The target is a putative methyl-accepting chemotaxis protein from Clostridium botulinum: MNLLEFPDVNISEIVDKIDYVSSKFDNIQQNSKKIEEEIQKVASVSEETSAGIEETTASVQEETNSIEIVFQNALKVSELSDNLSNMVKKFKVK

The starting design is an 86-residue minibinder: SKIEELIEENKKIVKFLKDVLEGVEILIEAGEDLLKYAKKHKDEVTEEDIKNAKEDIKILKKNAENDKEAIKIFEKNIKKLEKLLA

Predicted starting complex, target first:
């Protein structure tokens, strides 16, 4: 045992972070349908208010566009988490 | 009121977006630590592995910027709605 070094701790911490993120994004993807329903509710309620003027409509469109990008990116994050996990597996704990 | 309902729904979406951003930022940190480790142990990985991880981290950083922009959009709209209550 080397008292001045932690040779396996760095990899173990990396693995833990990747596993945490992988599990987190599984839950994020499961919740995506609910979030889509919530954005549709925002659009519907916005239309029902007398403040449903030009600015509110543009704001909801901007919100919808931005959340679509986040959903597409969430799928990519899951893929990239897998890529990093596979790279970690190339290192042997020695 | 309907305005209060809009504020509450937007706040729920902001909470979700912050959760996404947190996860992306943790994965970026893990990826950068992995690159540091790989550069010290180049006999265990290929140059292509290092190149691919660098590209993946770049994509994740762009994703984090998109998440931050989405949060800004929703928070701006919450502030507009809160002014309507005043």
């Amino acid at each position: 045992m080397n008292l001045l070094e932690f040779p396996d701790v760095n990899i173990s911490e990396i693995v833990d972070k990747i596993d945490y993120v992988s599990s987190k994004f599984d839950n994020i993807q499961q919740n995506s349908k609910k979030i889509e329903e919530e954005i549709q509710k925002v659009a519907s309620v916005s239309e029902e208010t007398s403040a449903g003027i030009e600015e509110t409509t543009a704001s909801v469109q901007e919100e919808t566009n931005s959340i679509e990008i986040v959903f597409q990116n969430a799928l990519k994050v899951s893929e990239l988490s897998d890529n990093l996990s596979n790279m970690v597996k190339k290192f042997k704990v020695k | 009121s309907k305005i209060e309902e809009l504020i509450e729904e937007n706040k729920k979406i902001v909470k979700f977006l912050k959760d996404v951003l947190e996860g992306v930022e943790i994965l970026i940190e893990a990826g950068e630590d992995l690159l540091k480790y790989a550069k010290k142990h180049k006999d265990e990985v290929t140059e292509e592995d290092i190149k691919n991880a660098k590209e993946d981290i770049k994509i994740l950083k762009k994703n984090a910027e998109n998440d931050k922009e989405a949060i800004k959009i929703f928070e701006k709209n919450i502030k507009k709605l809160e002014k309507l209550l005043a």

The binder consists of two helices joined by a loop, and it lies lengthwise along the target's helices. Its first helix runs from target Thr49 and Val45, past Ile35 and Ile28, to Ile14 and Ile11. The loop turns at target Phe91, and the second helix returns along target Met87, Leu80 and Asn73 toward Glu63. Charged target residues, including Lys17, Lys24, Glu38 and Lys41, accompany this long nonpolar surface.

All structures and effects on binding described here are computed estimates, and none has been tested by experiment. Each step mutates the best design so far, called the reference, and is compared with it.

## Step 1: I26T

I26T is predicted to leave binding essentially unchanged. In the first helix, binder Ile26 rests against target Lys17, Tyr20 and Val21. Threonine is smaller and more polar but similarly branched, and it reaches the same residues. The starting design remains the reference.

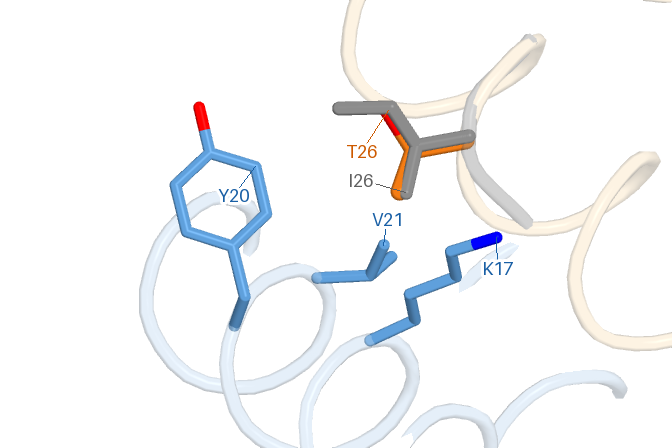
I26T beside target Lys17, Tyr20 and Val21, with the old side chain in gray, the new one in orange and target residues in blue. Here and below, any dashes link polar atoms that lie close in one sampled model; only those that persist from model to model count as bonds in the text.

## Step 2: D19A and E44K

Together, D19A and E44K make little difference to predicted binding. Alanine removes the salt bridge from the binder's first helix to target Lys24, although binder Glu22 still pairs with that lysine. In the loop, Lys44 stays against target Phe91 but loses the glutamate's hydrogen bond to the target Lys92 backbone. These polar links seem dispensable, and neither mutation is kept.

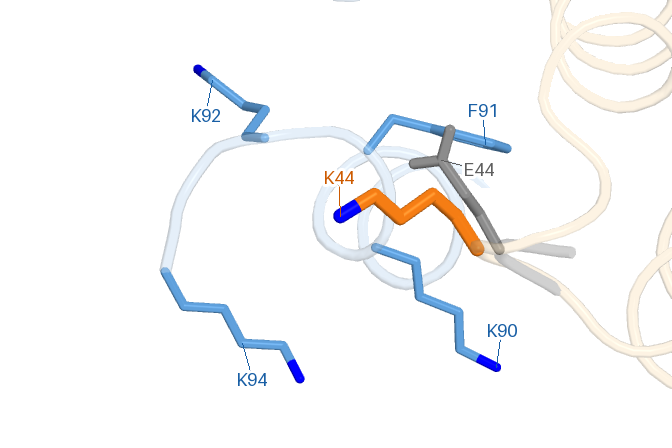
E44K with target Lys90, Phe91, Lys92 and Lys94.

## Step 3: N63I

Predicted binding holds level with N63I. Binder Asn63, in the second helix, hydrogen-bonds to target Asn73. Isoleucine cannot make that bond, but it touches Asn73 and extends to target Lys76 and Val77, while binder Asn66 loses contact with target Ile69. The gains and losses may cancel, and the reference stands.

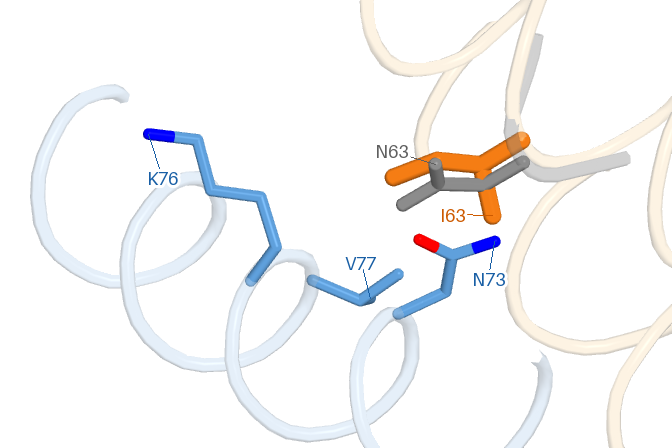
N63I with target Asn73, Lys76 and Val77.

## Step 4: N63V

N63V is also predicted to be neutral. Valine touches target Asn73 without the hydrogen bond or isoleucine's extra reach, and binder Asn66 again leaves target Ile69. Since no new contact compensates this time, the original hydrogen bond probably contributes little. The binder keeps Asn63.

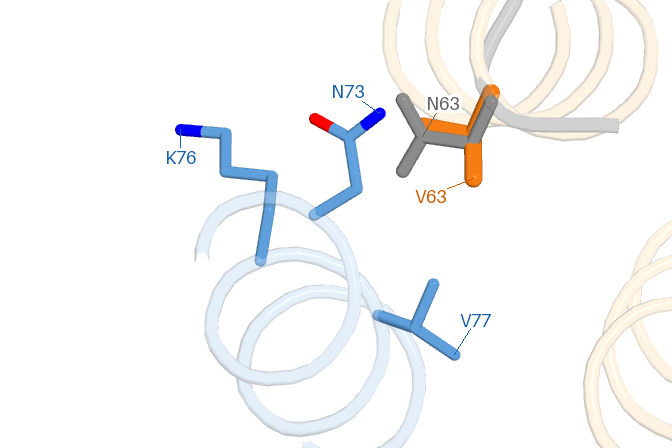
N63V with target Asn73, Lys76 and Val77.

## Step 5: E5R and F16D

The pair E5R and F16D is predicted to weaken binding greatly. Binder Phe16, in the first helix, sits among target Ile28, Ile35 and Phe71, whereas aspartate only grazes target Asn31. Earlier in that helix, Glu5 forms a salt bridge with target Lys41, and Arg5 finds no stable partner.

Replacing an aromatic ring with a charge at a nonpolar patch is the likelier cause, because it sacrifices packing and charged groups are costly to remove from water. The mutations come together, however, so their effects cannot be separated. Both are discarded.

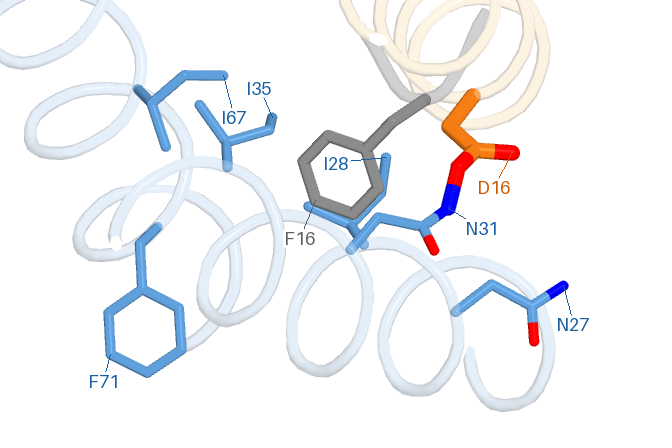
F16D with target Ile28, Asn31, Ile35, Ile67 and Phe71.

## Step 6: D33Y and L34F

Combining D33Y with L34F is predicted to weaken binding. Late in the first helix, Tyr33 touches target Ile14 and Lys17 but lacks the aspartate's salt bridge to the lysine. Binder Leu34 fits among target Ile14, Leu84, Met87, Val88 and Phe91. Phenylalanine, though larger, loses Ile14 and Val88, and binder Leu27 also parts from target Leu84. A poorly fitting ring, the lost charge pair or both could be responsible. The reference is unchanged.

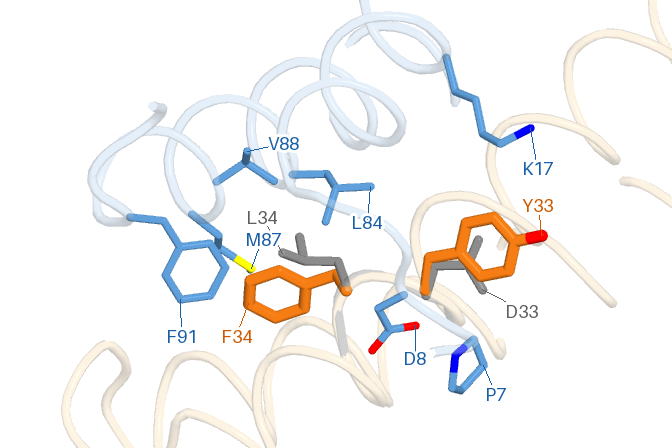
D33Y and L34F with target Lys17, Leu84, Met87, Val88 and Phe91.

## Step 7: E9D and N63Q

With E9D and N63Q, predicted binding stays about the same. Binder Glu9, in the first helix, pairs with target Lys41 but also lies near the like charge of target Glu38. Aspartate preserves both the attraction and the repulsion. Binder Gln63 hydrogen-bonds to the backbone of target Asn73, and binder Lys12 gains a salt bridge to target Glu38. The chemistry of both mutated positions changes little, and neither mutation is carried forward.

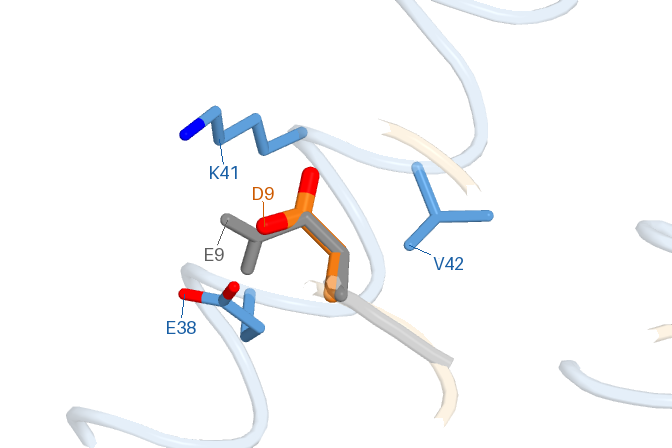
E9D with target Glu38, Lys41 and Val42.

## Step 8: L17N

L17N has no appreciable effect on predicted binding. Binder Leu17 lies against target Ile67 and Val70, which the polar asparagine only brushes. Farther along the first helix, Val20 picks up contact with target Val70 and may offset the loss. Leucine stays in the reference.

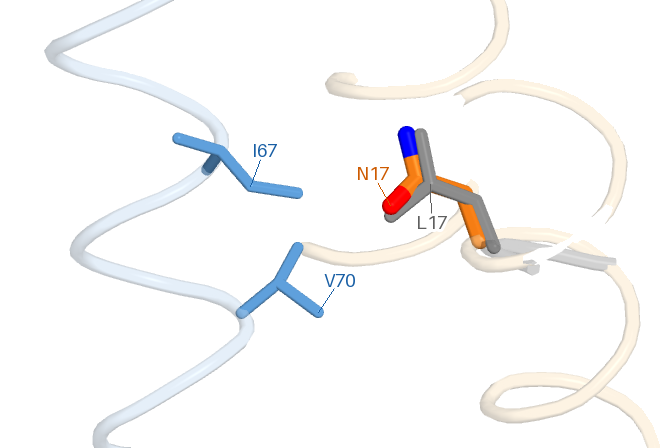
L17N with target Ile67 and Val70.

## Step 9: E29L and I59V

Binding is predicted to be much the same after E29L and I59V. Binder Glu29 forms a salt bridge with target Lys17, while leucine makes no lasting contact there. Binder Asp33 still pairs with that lysine, which may cushion the loss. In the second helix, Val59 meets target Lys76 and Leu80 just as isoleucine does. The pair is set aside.

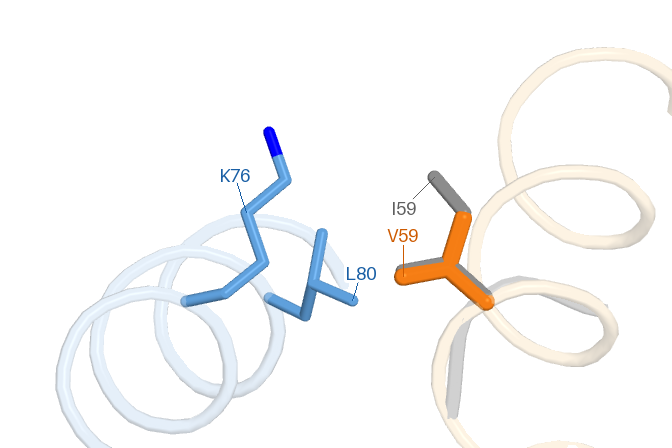
I59V with target Lys76 and Leu80.

## Step 10: Y37N

Y37N is predicted to weaken binding. At the end of the first helix, the ring of binder Tyr37 lies against target Ile11 and Phe91. The short, polar asparagine only skims them, and binder His41 also loses its contact with Phe91. This nonpolar patch appears to need a broad side chain to cover it, so tyrosine is retained.

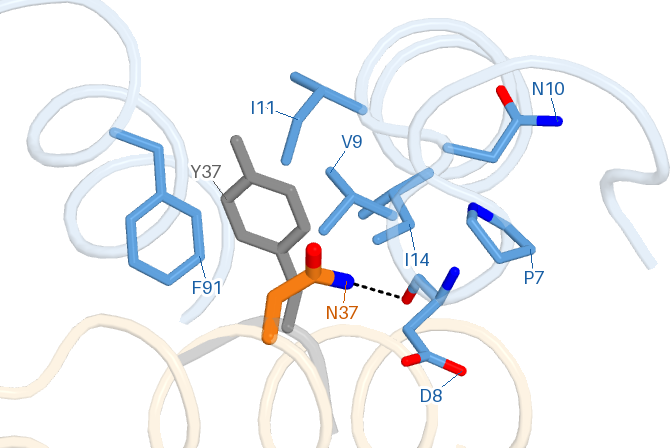
Y37N with target Asp8, Asn10, Ile11, Ile14 and Phe91.

## Step 11: Y37H

Y37H leaves predicted binding about where it is. Histidine preserves the contacts with target Ile11 and Phe91 that asparagine gives up. Because histidine is also polar, the comparison suggests that a flat ring matters more here than strict hydrophobicity. The reference keeps Tyr37.

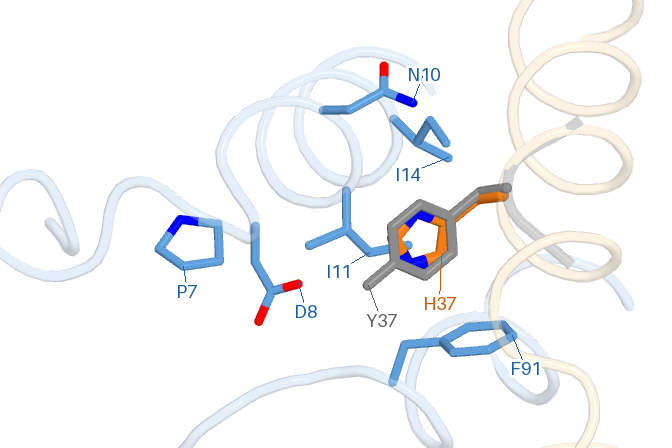
Y37H with target Ile11, Ile14 and Phe91.

## Step 12: D67Y

D67Y is predicted to weaken binding sharply. Binder Asp67, in the second helix, hardly reaches target Val70. Tyrosine presses against target Val70 and Asn73 and hydrogen-bonds to the backbone at Val70 and Ala74. Binder Asn63 loses its hydrogen bond to target Asn73, but that loss is tolerated in steps 3 and 4.

The contacts therefore do not explain the result. One possibility is that the bulky ring crowds the space between the helices. The mutation is dropped.

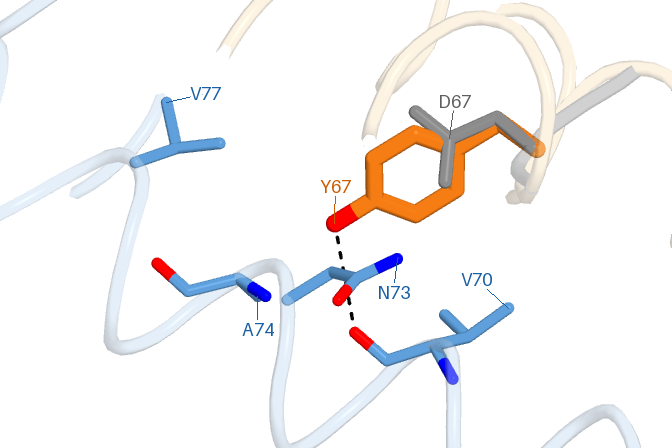
D67Y with target Val70, Asn73, Ala74 and Val77.

## Step 13: D33E

No real change in binding is predicted for D33E. Glutamate is one methylene longer than aspartate, yet it keeps both the contact with target Ile14 and the salt bridge to target Lys17. Either acid seems to suit this position, and the binder keeps Asp33.

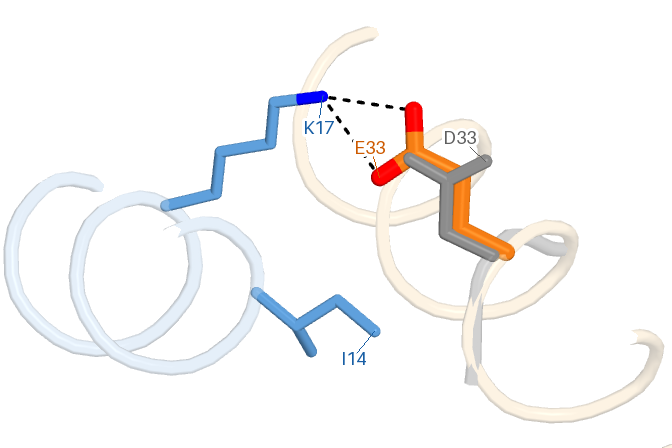
D33E with target Ile14 and Lys17.

## Step 14: D56E

D56E likewise leaves predicted binding level. In the second helix, Asp56 touches target Leu80 and hydrogen-bonds to target Asn83. Glutamate does both and lies more fully against Asn83, while binder Ile59 loses contact with target Lys76. The extra length brings no evident benefit, and the reference stands.

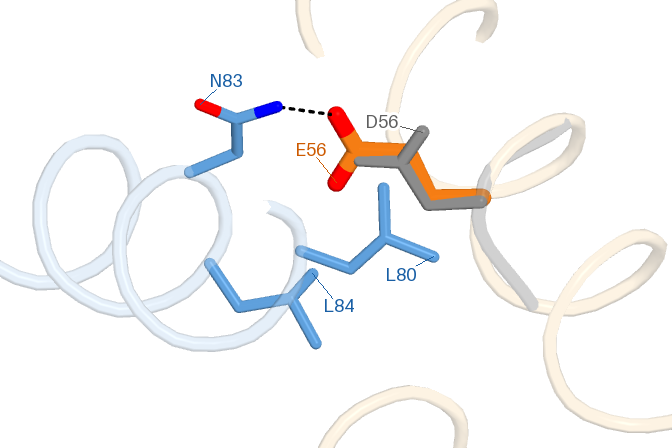
D56E with target Leu80, Asn83 and Leu84.

## Step 15: N10R and N66Q

Together, N10R and N66Q are predicted to strengthen binding. Binder Asn10, in the first helix, scarcely reaches target Val42 and Glu63. The longer arginine lies against both and forms salt bridges with target Glu55 and Glu63. In the second helix, Gln66 keeps the contact with target Ile69 and adds a hydrogen bond to target Asn73.

Elsewhere, binder Ile13 and Phe74 gain contact with target Ile67, though binder Lys80 loses its salt bridge to target Glu55. A positive charge reaching the two acids is a plausible source of the gain, but neither mutation is tested alone. Both enter the new reference.

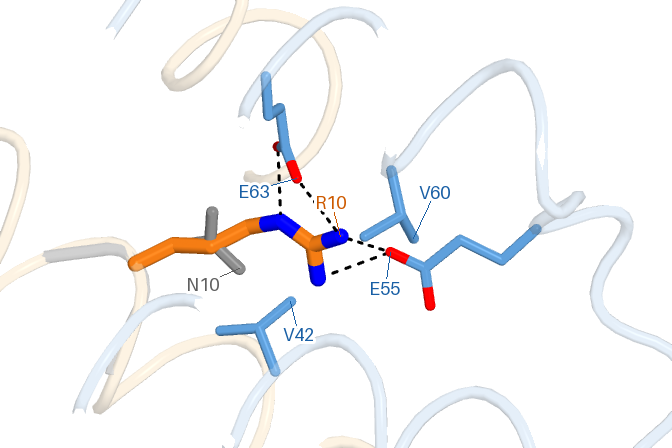
N10R with target Val42, Glu55, Val60 and Glu63.

## Step 16: E9A

E9A is predicted to strengthen binding further. Alanine makes only light contact with the target, giving up the salt bridge to target Lys41 but also removing the negative charge beside target Glu38. Binder Lys12 now pairs with Glu38.

That pairing also appears in step 7 without a benefit, while position 9 is still acidic. Relief of charge repulsion is thus the more likely explanation. E9A joins N10R and N66Q in the reference.

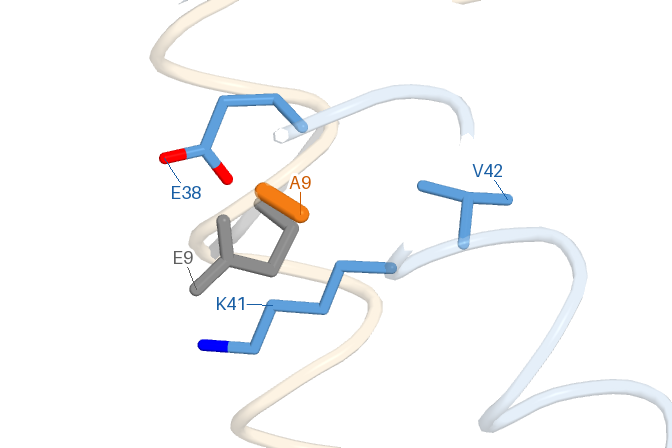
E9A with target Glu38, Lys41 and Val42.

## Step 17: L34V and N63L

Against this reference, L34V with N63L is predicted to bind about equally well. Binder Val34 loses target Val88 but holds Ile14, Leu84, Met87 and Phe91, while the binder's loop sheds some contact with target Lys90 and Phe91. Unlike phenylalanine in step 6, valine keeps target Ile14, which may matter, although the accompanying mutations differ. Binder Leu63 trades the hydrogen bond to target Asn73 for added contact with target Lys76. Neither mutation is adopted.

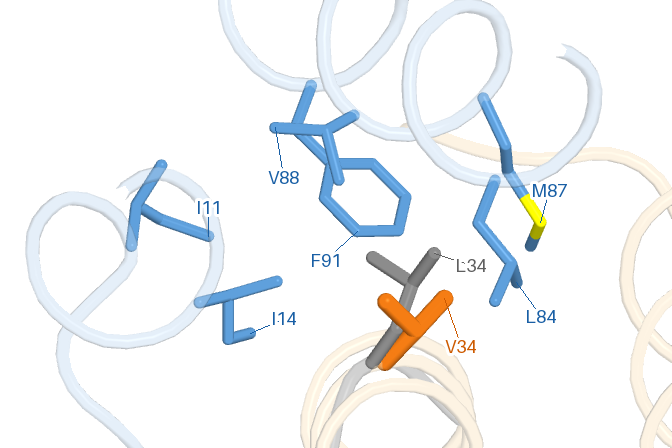
L34V with target Ile14, Leu84, Met87, Val88 and Phe91.

## Step 18: Y37F

Predicted binding is essentially unaffected by Y37F. Phenylalanine covers target Ile11 and Phe91 as tyrosine does, so the hydroxyl seems unnecessary. Along with the histidine and asparagine variants, this points to the ring as the useful feature. The reference keeps Tyr37.

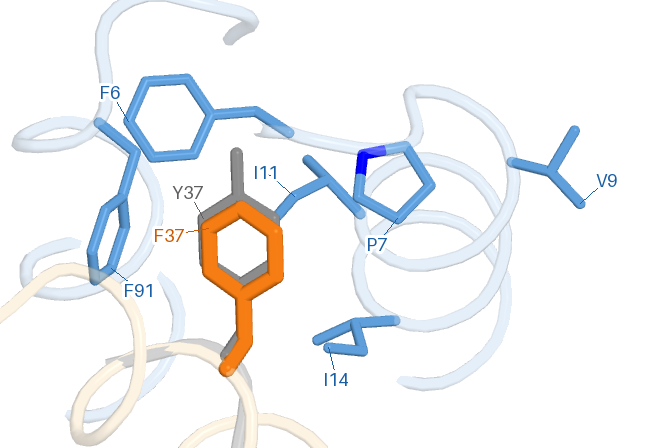
Y37F with target Phe6, Ile11, Ile14 and Phe91.

## The final design

The best design carries E9A, N10R and N66Q, and is predicted to bind much more strongly than the starting design: SKIEELIEARKKIVKFLKDVLEGVEILIEAGEDLLKYAKKHKDEVTEEDIKNAKEDIKILKKNAEQDKEAIKIFEKNIKKLEKLLA

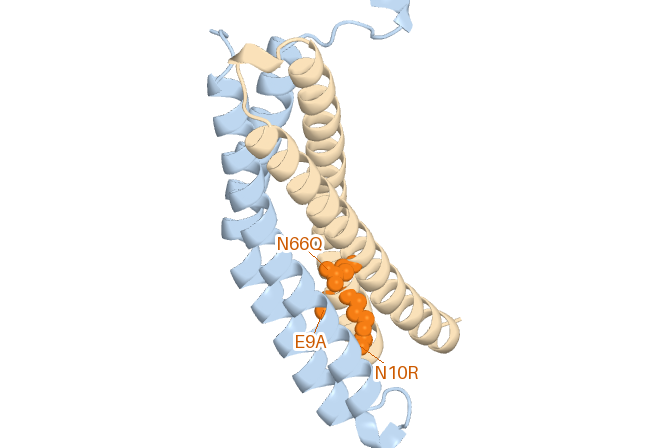
The whole final complex, with the target in pale blue, the binder in pale orange and the side chains changed by E9A, N10R and N66Q as orange spheres.

## What this target wants from a binder

The predictions favor a long nonpolar face with well-fitted side chains. Binder Phe16 covers target Ile28, Ile35 and Phe71, an aliphatic residue at position 34 sits among target Ile14, Leu84 and Met87, and a ring at position 37 covers target Ile11 and Phe91. The evidence is cleanest for position 37, which is varied alone. Binder Leu6, Ile13, Val20, Leu27 and Leu60 extend this face in the model, but are never mutated.

Around that face, the predictions favor a small, uncharged residue at binder position 9, beside target Glu38. They also favor the combination of a long, positive side chain at position 10, reaching target Glu55 and Glu63, and glutamine at position 66, reaching target Asn73. Binder positions 17, 19, 26, 29, 44, 56, 59 and 63 tolerate the substitutions tried, and either acid serves at position 33.

The changes to avoid, according to these predictions, are a short polar side chain in place of the ring at binder position 37 and a bulky ring at position 67. The same goes for aspartate at 16 combined with arginine at 5, and for aromatic residues at both 33 and 34.